Interviewer: The starting design is a nanobody against a bacterial carrier domain-containing protein, possibly just one domain of it.

Target: MTTEQLETEILSAFREVLRKPDLTADDDFFSVGGDSLLAVEVSYTISESLGQEVDPLIVYVNPTATSCASAVAEATTGDQDGRDPHAR

Starting nanobody: EVQLLESGGGEVQPGGSLRLSCAASGFTVSDYIMSWYRQAPGKQREWVSTILISGLLLYAESVKGRFTISRDNAKNTLYLQMSSLRAEDTAVYYCAAVDYSGSSSSFQQYWGQGTLVTVKP

Predicted starting complex, target first:
């Protein structure tokens, strides 16, 4: 998935979990009514949407759909084989 | 000030057990989201386990059934009980805390210095 596609999926998850259909990708999950349990719930929703395990704290550190999408994109590509510059 | 200090790492045989400790100061462990992460040489840091403020326990699939996270509020300490250790568990283990008090400005994540766990073949 592209980062833009990830952002769309994550924003959809934010809107559904918070029951706020008018959120934008720049809205802070916790400022608009999110809490610690809802943040875990949305991380599971994202994991199911992507078919891969996502850090349940990803939204705490990356609380907008935009920043969360970037973090997911980096985590997805970070373990690639070969001449991976992240192989540390 | 918030400080986290890990201990309990060491060398262990495959199938062995270790208990890691993370002594916290500057906050109460039950008021923060507490986690363990690990970083093997040449790899990205990966999430291992979390205990939420509510007490809900979460585990990465790779450690589920082998590792147990817990906290002791009287000692203000987070633990990771590791059993059935494998070579792939060799890593520096980090304690982390997230201050979630219901304000978005409180998303600071605090890290310990890490403790090395080596599982020898």
């Amino acid at each position: 998935m592209t980062t833009e596609q990830l952002e769309t999926e994550i924003l959809s998850a934010f809107r559904e979990v918070l029951r706020k259909p008018d959120l934008t990708a720049d809205d802070d999950f916790f400022s608009v009514g999110g809490d610690s349990l809802l943040a875990v719930e949305v991380s599971y929703t994202i994991s199911e949407s992507l078919g891969q395990e996502v850090d349940p704290l990803i939204v705490y550190v990356n609380p907008t759909a935009t920043s969360c999408a970037s973090a997911v994109a980096e985590a997805t590509t970070g373990d690639q084989d070969g001449r991976d510059p992240h192989a540390r | 000030e918030v400080q986290l200090l890990e201990s309990g790492g060491g060398e262990v045989q495959p199938g062995g057990s270790l208990r890691l400790s993370c002594a916290a100061s500057g906050f109460t462990v039950s008021d923060y989201i507490m986690s363990w992460y690990r970083q093997a040489p040449g790899k990205q840091r990966e999430w291992v386990s979390t205990i939420l403020i509510s007490g809900l326990l979460l585990y990465a699939e790779s450690v589920k059934g082998r590792f147990t996270i817990s906290r002791d509020n009287a000692k203000n300490t987070l633990y990771l009980q590791m059993s059935s250790l494998r070579a792939e568990d060799t890593a520096v283990y980090y304690c982390a805390a997230v201050d979630y008090s219901g304000s978005s400005s409180s998303f600071q994540q605090y890290w310990g210095q890490g403790t090395l766990v080596t599982v020898k073949p």

How does it sit?

Designer: All structures and binding effects here come from computation, not measurement. Numbering runs sequentially along each chain, not by an antibody scheme.

The nanobody's Ile33, in CDR1, lies against target Leu57 and Tyr60. Its framework residues Tyr37 and Trp47 meet target Asp55, while Leu52 and Leu58 in CDR2 cover target Val40. From CDR3, Val98 and Tyr100 touch target Tyr60, and Tyr100 and Phe107 touch target Phe30.

Interviewer: Does mutating the nanobody's threonine 50 to glutamate, leucine 58 to tyrosine and tyrosine 100 to glutamine improve complementarity?

Designer: No, predicted binding worsens. Tyr100 originally rests against target Phe30, Asp35, Ser36 and Tyr60, and Leu58 against target Val40 and Pro56. The replacements may disturb that packing, but without a reliable pose their contacts are unknown.

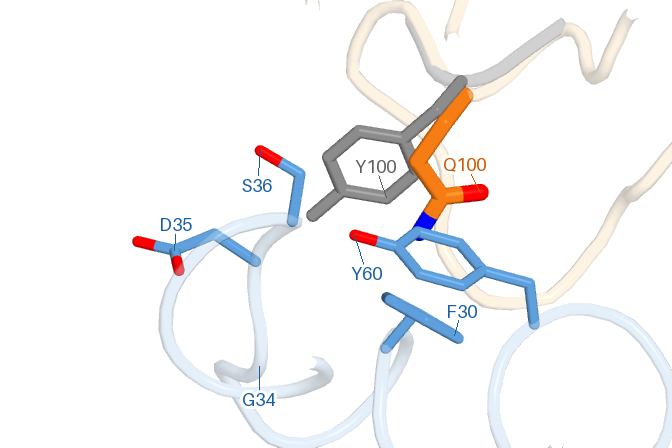
Tyrosine 100 to glutamine, overlaid on the earlier pose near target Phe30, Ser36 and Tyr60, with the old side chain gray, the new orange and target residues blue. In every panel, a dashed line is a polar contact in that particular model; the text follows the consensus of the predictions, so the two can differ.

Interviewer: What's the effect of tyrosine 59 to arginine, tyrosine 100 to arginine and phenylalanine 107 to histidine?

Designer: Negative, by prediction. The aromatic residues covering target Phe30 both become more polar, which may suit that greasy ring poorly. The variant cannot be placed confidently, so the start remains the current lead.

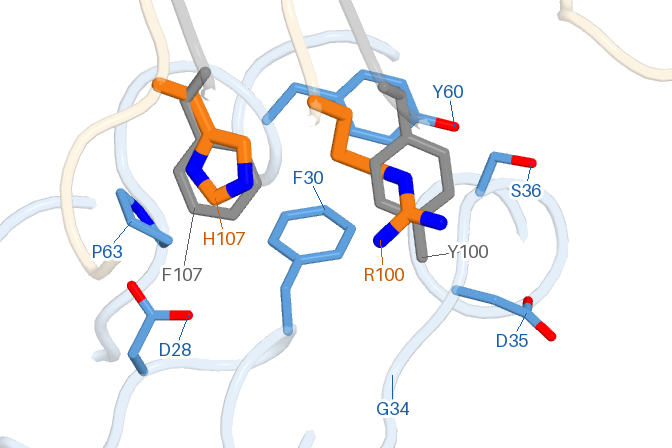
Tyrosine 100 to arginine and phenylalanine 107 to histidine, near target Phe30 and Tyr60.

Interviewer: Is leucine 52 to phenylalanine with phenylalanine 107 to tyrosine a gain-of-binding variant?

Designer: No, modelled binding is about neutral. Phe52 keeps target Val40 and adds Leu57 and Tyr60, while Tyr107 keeps target Phe30 and adds Tyr60. However, Trp47 leaves target Asp55, and Tyr100 loses its hydrogen bond to the target's Ser36 backbone. Gains and losses may cancel, and neither mutation is kept.

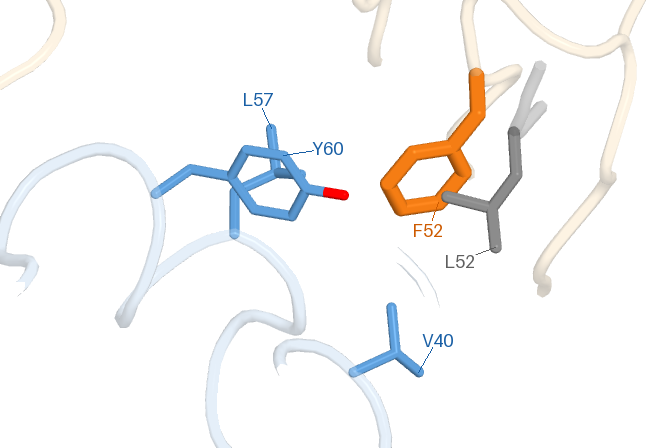
Leucine 52 to phenylalanine, with target Val40, Leu57 and Tyr60.

Interviewer: Does binding get worse or better with tyrosine 100 to serine, serine 104 to threonine and phenylalanine 107 to leucine?

Designer: Worse, the prediction suggests. Both rings against target Phe30 are removed again, and Ser104, which hydrogen-bonds to target Ser31, gains a methyl group. Lost packing is plausible, though no dependable pose confirms it.

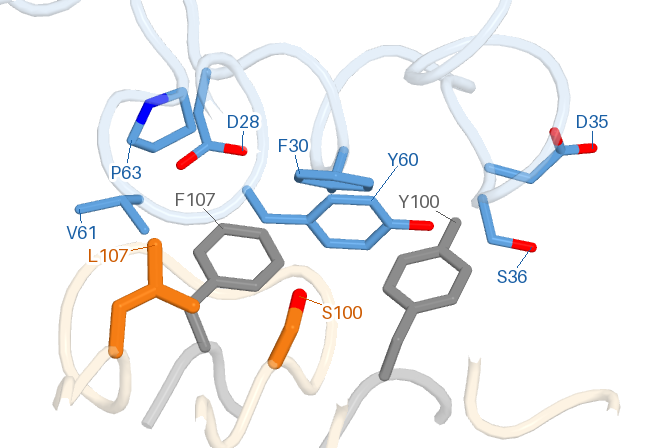
Tyrosine 100 to serine and phenylalanine 107 to leucine, near target Phe30 and Tyr60.

Interviewer: Do serine 54 to aspartate, tyrosine 100 to valine and glutamine 108 to proline improve the fit?

Designer: Yes, predicted binding improves, and this becomes the current lead. Of the tyrosine's target partners, Val100 keeps only Tyr60. The pose shifts, bringing Thr50 onto target Leu57 and easing Leu52 off target Val40. Nanobody positions 54 and 108 make no steady contact before or after. Perhaps the smaller valine lets the nanobody settle differently, but no single mutation can take the credit.

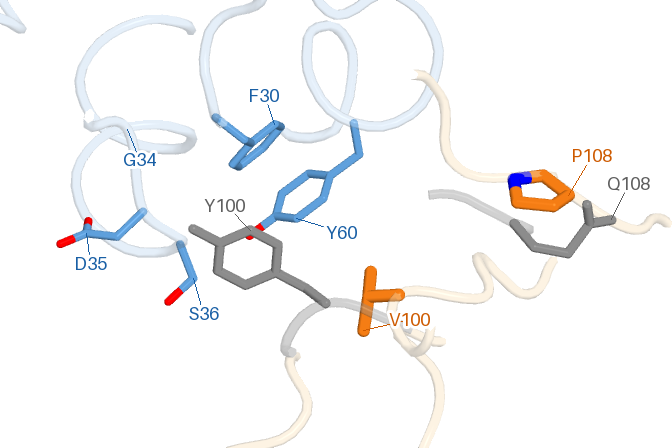
Tyrosine 100 to valine and glutamine 108 to proline, with target Phe30, Ser36 and Tyr60.

Interviewer: What's the effect of serine 104 to glycine, serine 105 to arginine and phenylalanine 107 to arginine?

Designer: Negative, as computed. Gly104 gives up serine's packing on target Phe30 and hydrogen bond to target Ser31. Arg105 gains a backbone hydrogen bond with target Ser67. Arg107 still meets target Phe30 and Tyr60, but its backbone bond moves from target Tyr60 to Val61. The shifted pose also separates Gln44 from target Ala75 and Thr50 from target Leu57, so the losses apparently outweigh the new bond.

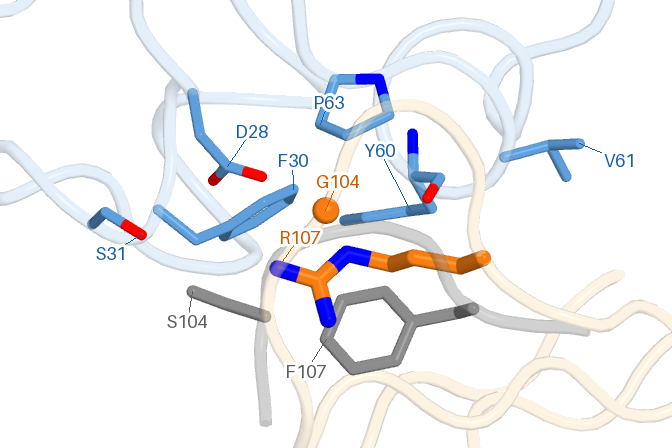
Phenylalanine 107 to arginine and serine 104 to glycine, near target Phe30, Ser31 and Tyr60.

Interviewer: Should serine 35 to methionine, serine 105 to lysine and serine 106 to threonine count as a gain?

Designer: No, predicted binding falls sharply, with no trustworthy pose. These serines only graze the target: Ser35 at Leu57, Ser105 at Asp28 and Pro63, and Ser106 at Tyr60. Light contact need not mean spare room, and larger residues may crowd the interface.

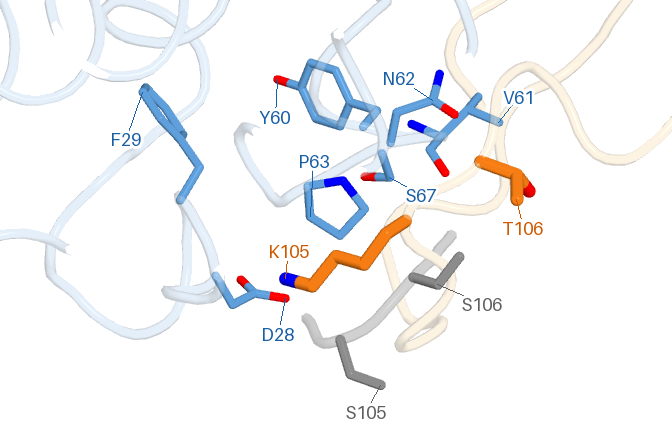
Serine 105 to lysine and serine 106 to threonine, overlaid on the earlier pose near target Asp28, Tyr60 and Pro63.

Interviewer: Is binding worse or better with phenylalanine 107 to valine and glutamine 109 to tryptophan?

Designer: Worse, according to the prediction. Val107 still touches target Tyr60 but loses the backbone bond to it and the contact with target Phe30. Trp109 adds target Leu57 to Val61, and Leu52 regains target Val40, yet the nanobody's Gln44, Thr50 and Ser104 lose interactions. Valine may be too short to bridge the target's rings.

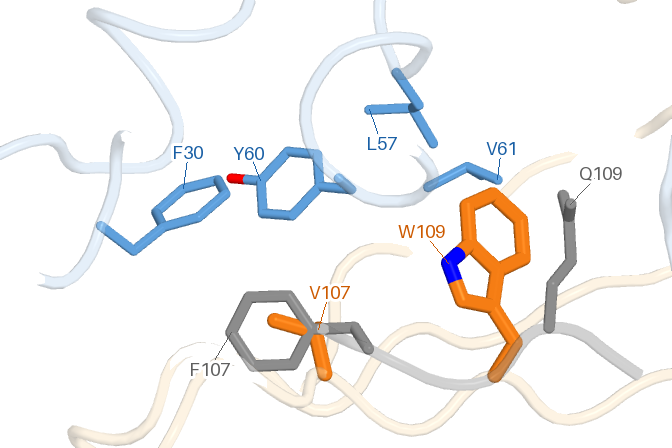
Phenylalanine 107 to valine and glutamine 109 to tryptophan, with target Phe30, Leu57, Tyr60 and Val61.

Interviewer: Do isoleucine 33 to valine, leucine 58 to tyrosine and valine 98 to tyrosine improve complementarity?

Designer: No, computed binding worsens greatly. In the current lead, Ile33 lies on target Leu57 and Tyr60, Val98 brushes the same patch, and Leu58 covers target Val40 and Pro56. Trimming one side chain while adding bulky rings could spoil that fit, although the new arrangement is uncertain.

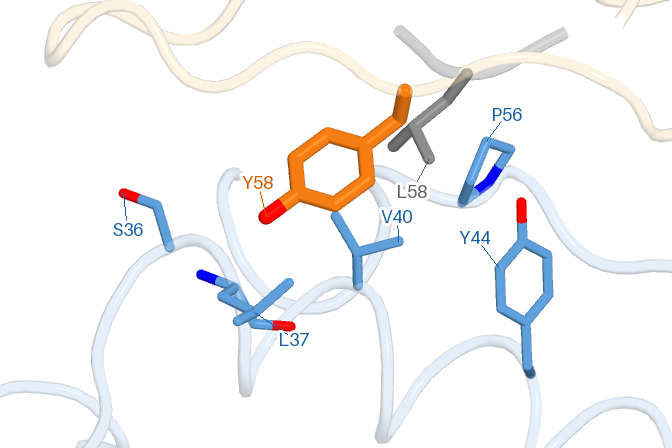
Leucine 58 to tyrosine, near target Val40, Tyr44 and Pro56.

Interviewer: Briefly, what's the effect of serine 35 to leucine, leucine 52 to tyrosine and phenylalanine 107 to valine?

Designer: Strongly negative, by prediction. Ser35 and Leu52, which skim target Leu57, both grow, while the ring spanning target Phe30 and Tyr60 disappears. Crowding and lost packing may combine, but no reliable structure emerges.

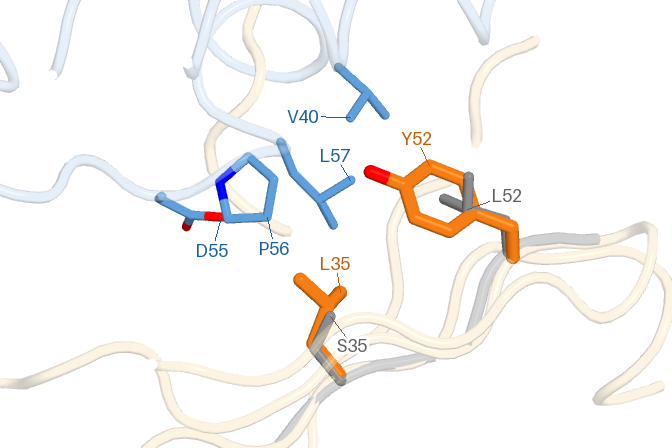
Leucine 52 to tyrosine and serine 35 to leucine, overlaid on the earlier pose near target Val40 and Leu57.

Interviewer: Is aspartate 54 to serine with valine 98 to leucine a gain-of-binding variant?

Designer: No, it loses much of its predicted binding, and its placement is unclear. Asp54 has no steady target partner, and Val98 only brushes target Leu57, Tyr60 and Val61. Those contacts don't explain so large a drop.

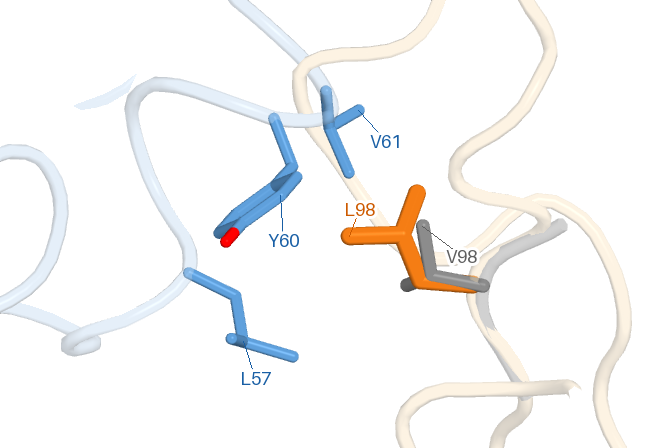
Valine 98 to leucine, overlaid on the earlier pose near target Leu57, Tyr60 and Val61.

Interviewer: Worse or better with aspartate 54 to serine, valine 98 to leucine and phenylalanine 107 to tryptophan?

Designer: Far worse than the current lead, as modelled, again without a settled pose. Tryptophan offers a larger ring where Phe107 meets target Phe30 and Tyr60, but the other mutations already fare badly together, so its own effect is unclear.

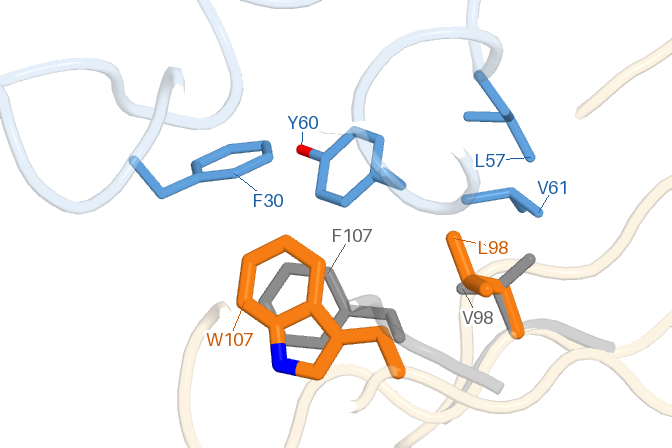
Phenylalanine 107 to tryptophan and valine 98 to leucine, overlaid on the earlier pose near target Phe30, Leu57 and Tyr60.

Interviewer: Do serine 35 to arginine and leucine 52 to glycine improve the interface?

Designer: No, expected binding worsens sharply. Arginine could force a long, charged side chain against the target's nonpolar Leu57, while glycine removes a side chain lightly touching target Val40 and Leu57. With the pose unresolved, that remains an inference.

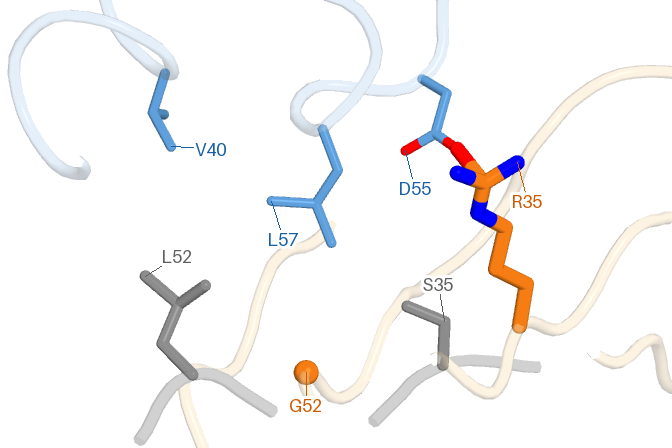
Serine 35 to arginine and leucine 52 to glycine, near target Val40, Asp55 and Leu57.

Interviewer: What's the effect of threonine 50 to valine, serine 106 to leucine and glutamine 109 to isoleucine?

Designer: Neutral, roughly, in the prediction, so the current lead stays. Val50 meets target Leu57 as the similarly shaped threonine does, suggesting the hydroxyl is dispensable. Leu106 and Ile109 lose their predecessors' contacts with target Tyr60 and Val61 respectively, and Gln44 leaves target Ala75, at little apparent net cost.

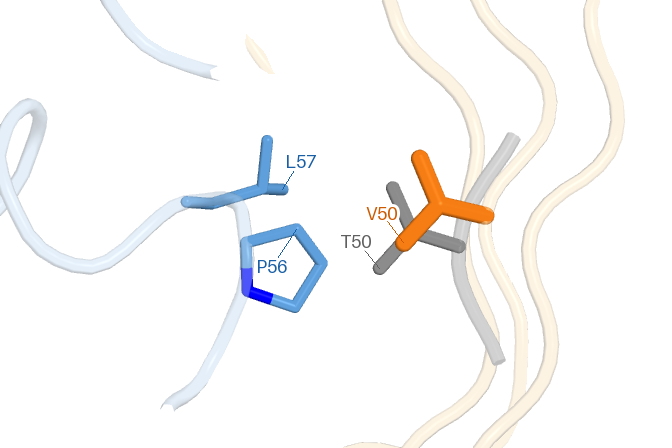
Threonine 50 to valine, with target Pro56 and Leu57.

Interviewer: Should valine 98 to leucine with proline 108 to glutamine be considered a gain-of-binding variant?

Designer: Yes, it gains greatly in predicted binding and becomes the current lead. Where valine only grazes, Leu98 packs against target Leu57 and Tyr60, plausibly because its extra carbon fills a hydrophobic gap. Gln108, like the proline, has no steady target contact. Ser104 switches its hydrogen bond from target Ser31 to Asp28, and Gln109 leaves target Val61.

The same leucine fares badly alongside Ser54 and Pro108, so context seems to matter. Removing proline may free CDR3 to seat it, or Asp54 may help indirectly; these variants don't separate the possibilities.

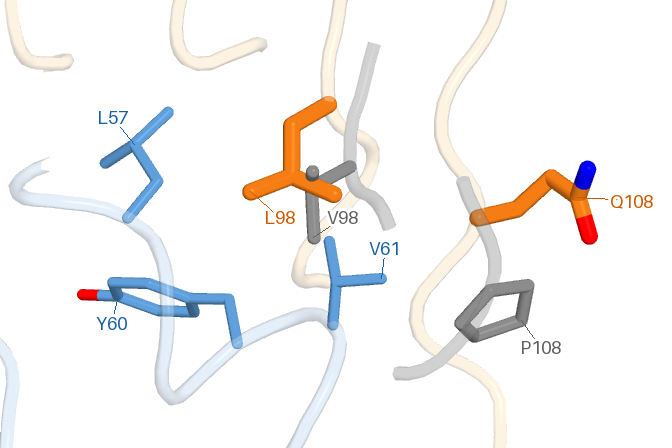
Valine 98 to leucine and proline 108 to glutamine, with target Leu57, Tyr60 and Val61.

Interviewer: Does binding get worse or better with threonine 50 to arginine and leucine 98 to valine?

Designer: Much worse, the prediction says, and no convincing pose forms. Thr50 and Leu98 both press on target Leu57. Arginine brings bulk and charge to that nonpolar spot while valine has less reach, and either could contribute.

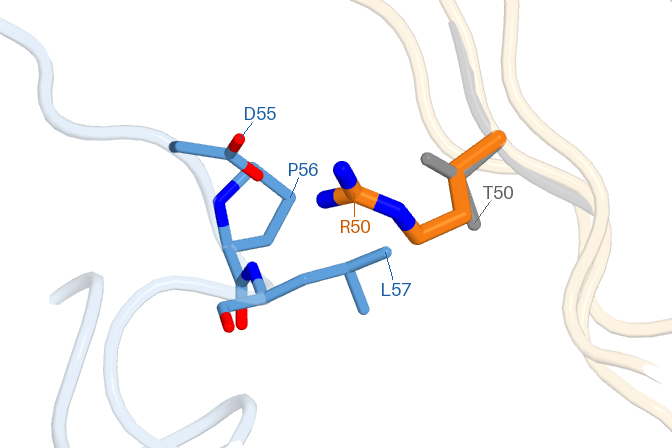
Threonine 50 to arginine, overlaid on the earlier pose near target Asp55, Pro56 and Leu57.

Interviewer: Which design comes out best overall?

Designer: The one carrying serine 54 to aspartate, valine 98 to leucine and tyrosine 100 to valine, with position 108 back at glutamine. Its predicted binding is far better than the start's, and its interface is confidently modelled.

Final nanobody: EVQLLESGGGEVQPGGSLRLSCAASGFTVSDYIMSWYRQAPGKQREWVSTILIDGLLLYAESVKGRFTISRDNAKNTLYLQMSSLRAEDTAVYYCAALDVSGSSSSFQQYWGQGTLVTVKP

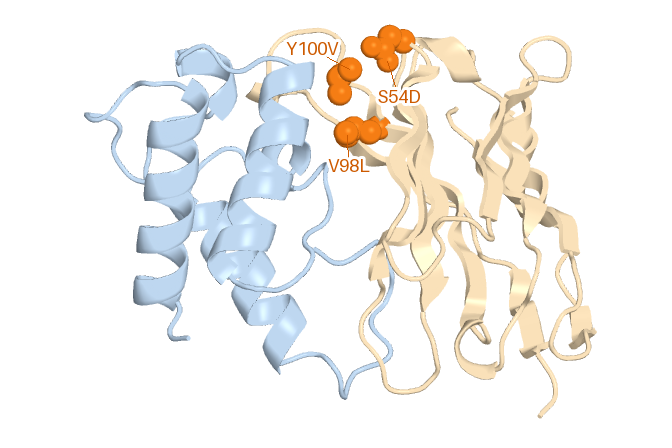
The whole final complex, with the target pale blue, the nanobody pale orange and side chains that differ from the start as orange spheres.

Interviewer: What does this target want from a binder?

Designer: The predictions favor closely fitted hydrophobic cover over target Leu57 and Tyr60: aliphatic Ile33, Leu98 and Val100, with compact threonine or valine at nanobody position 50. They favor an aromatic residue at 107 spanning target Phe30 and Tyr60, with Ser104 offering a hydrogen bond nearby. Leu58 covers target Val40 and Pro56.

The framework contributes too. Tyr37 hydrogen-bonds to target Asp55, Trp47 lies on target Asp55 and Pro56, Gln44 bonds to the target backbone at Glu74 and Ala75, and Tyr94 and Trp111 meet target Pro85.

Since the mutations come in groups, the cautions are tentative. The predictions disfavor large residues at nanobody position 35, charge at 50, tyrosine at 58, and small aliphatic or strongly polar residues at 107. They favor Leu98 in the company of Asp54 and Gln108, even though neither has a steady contact with the target.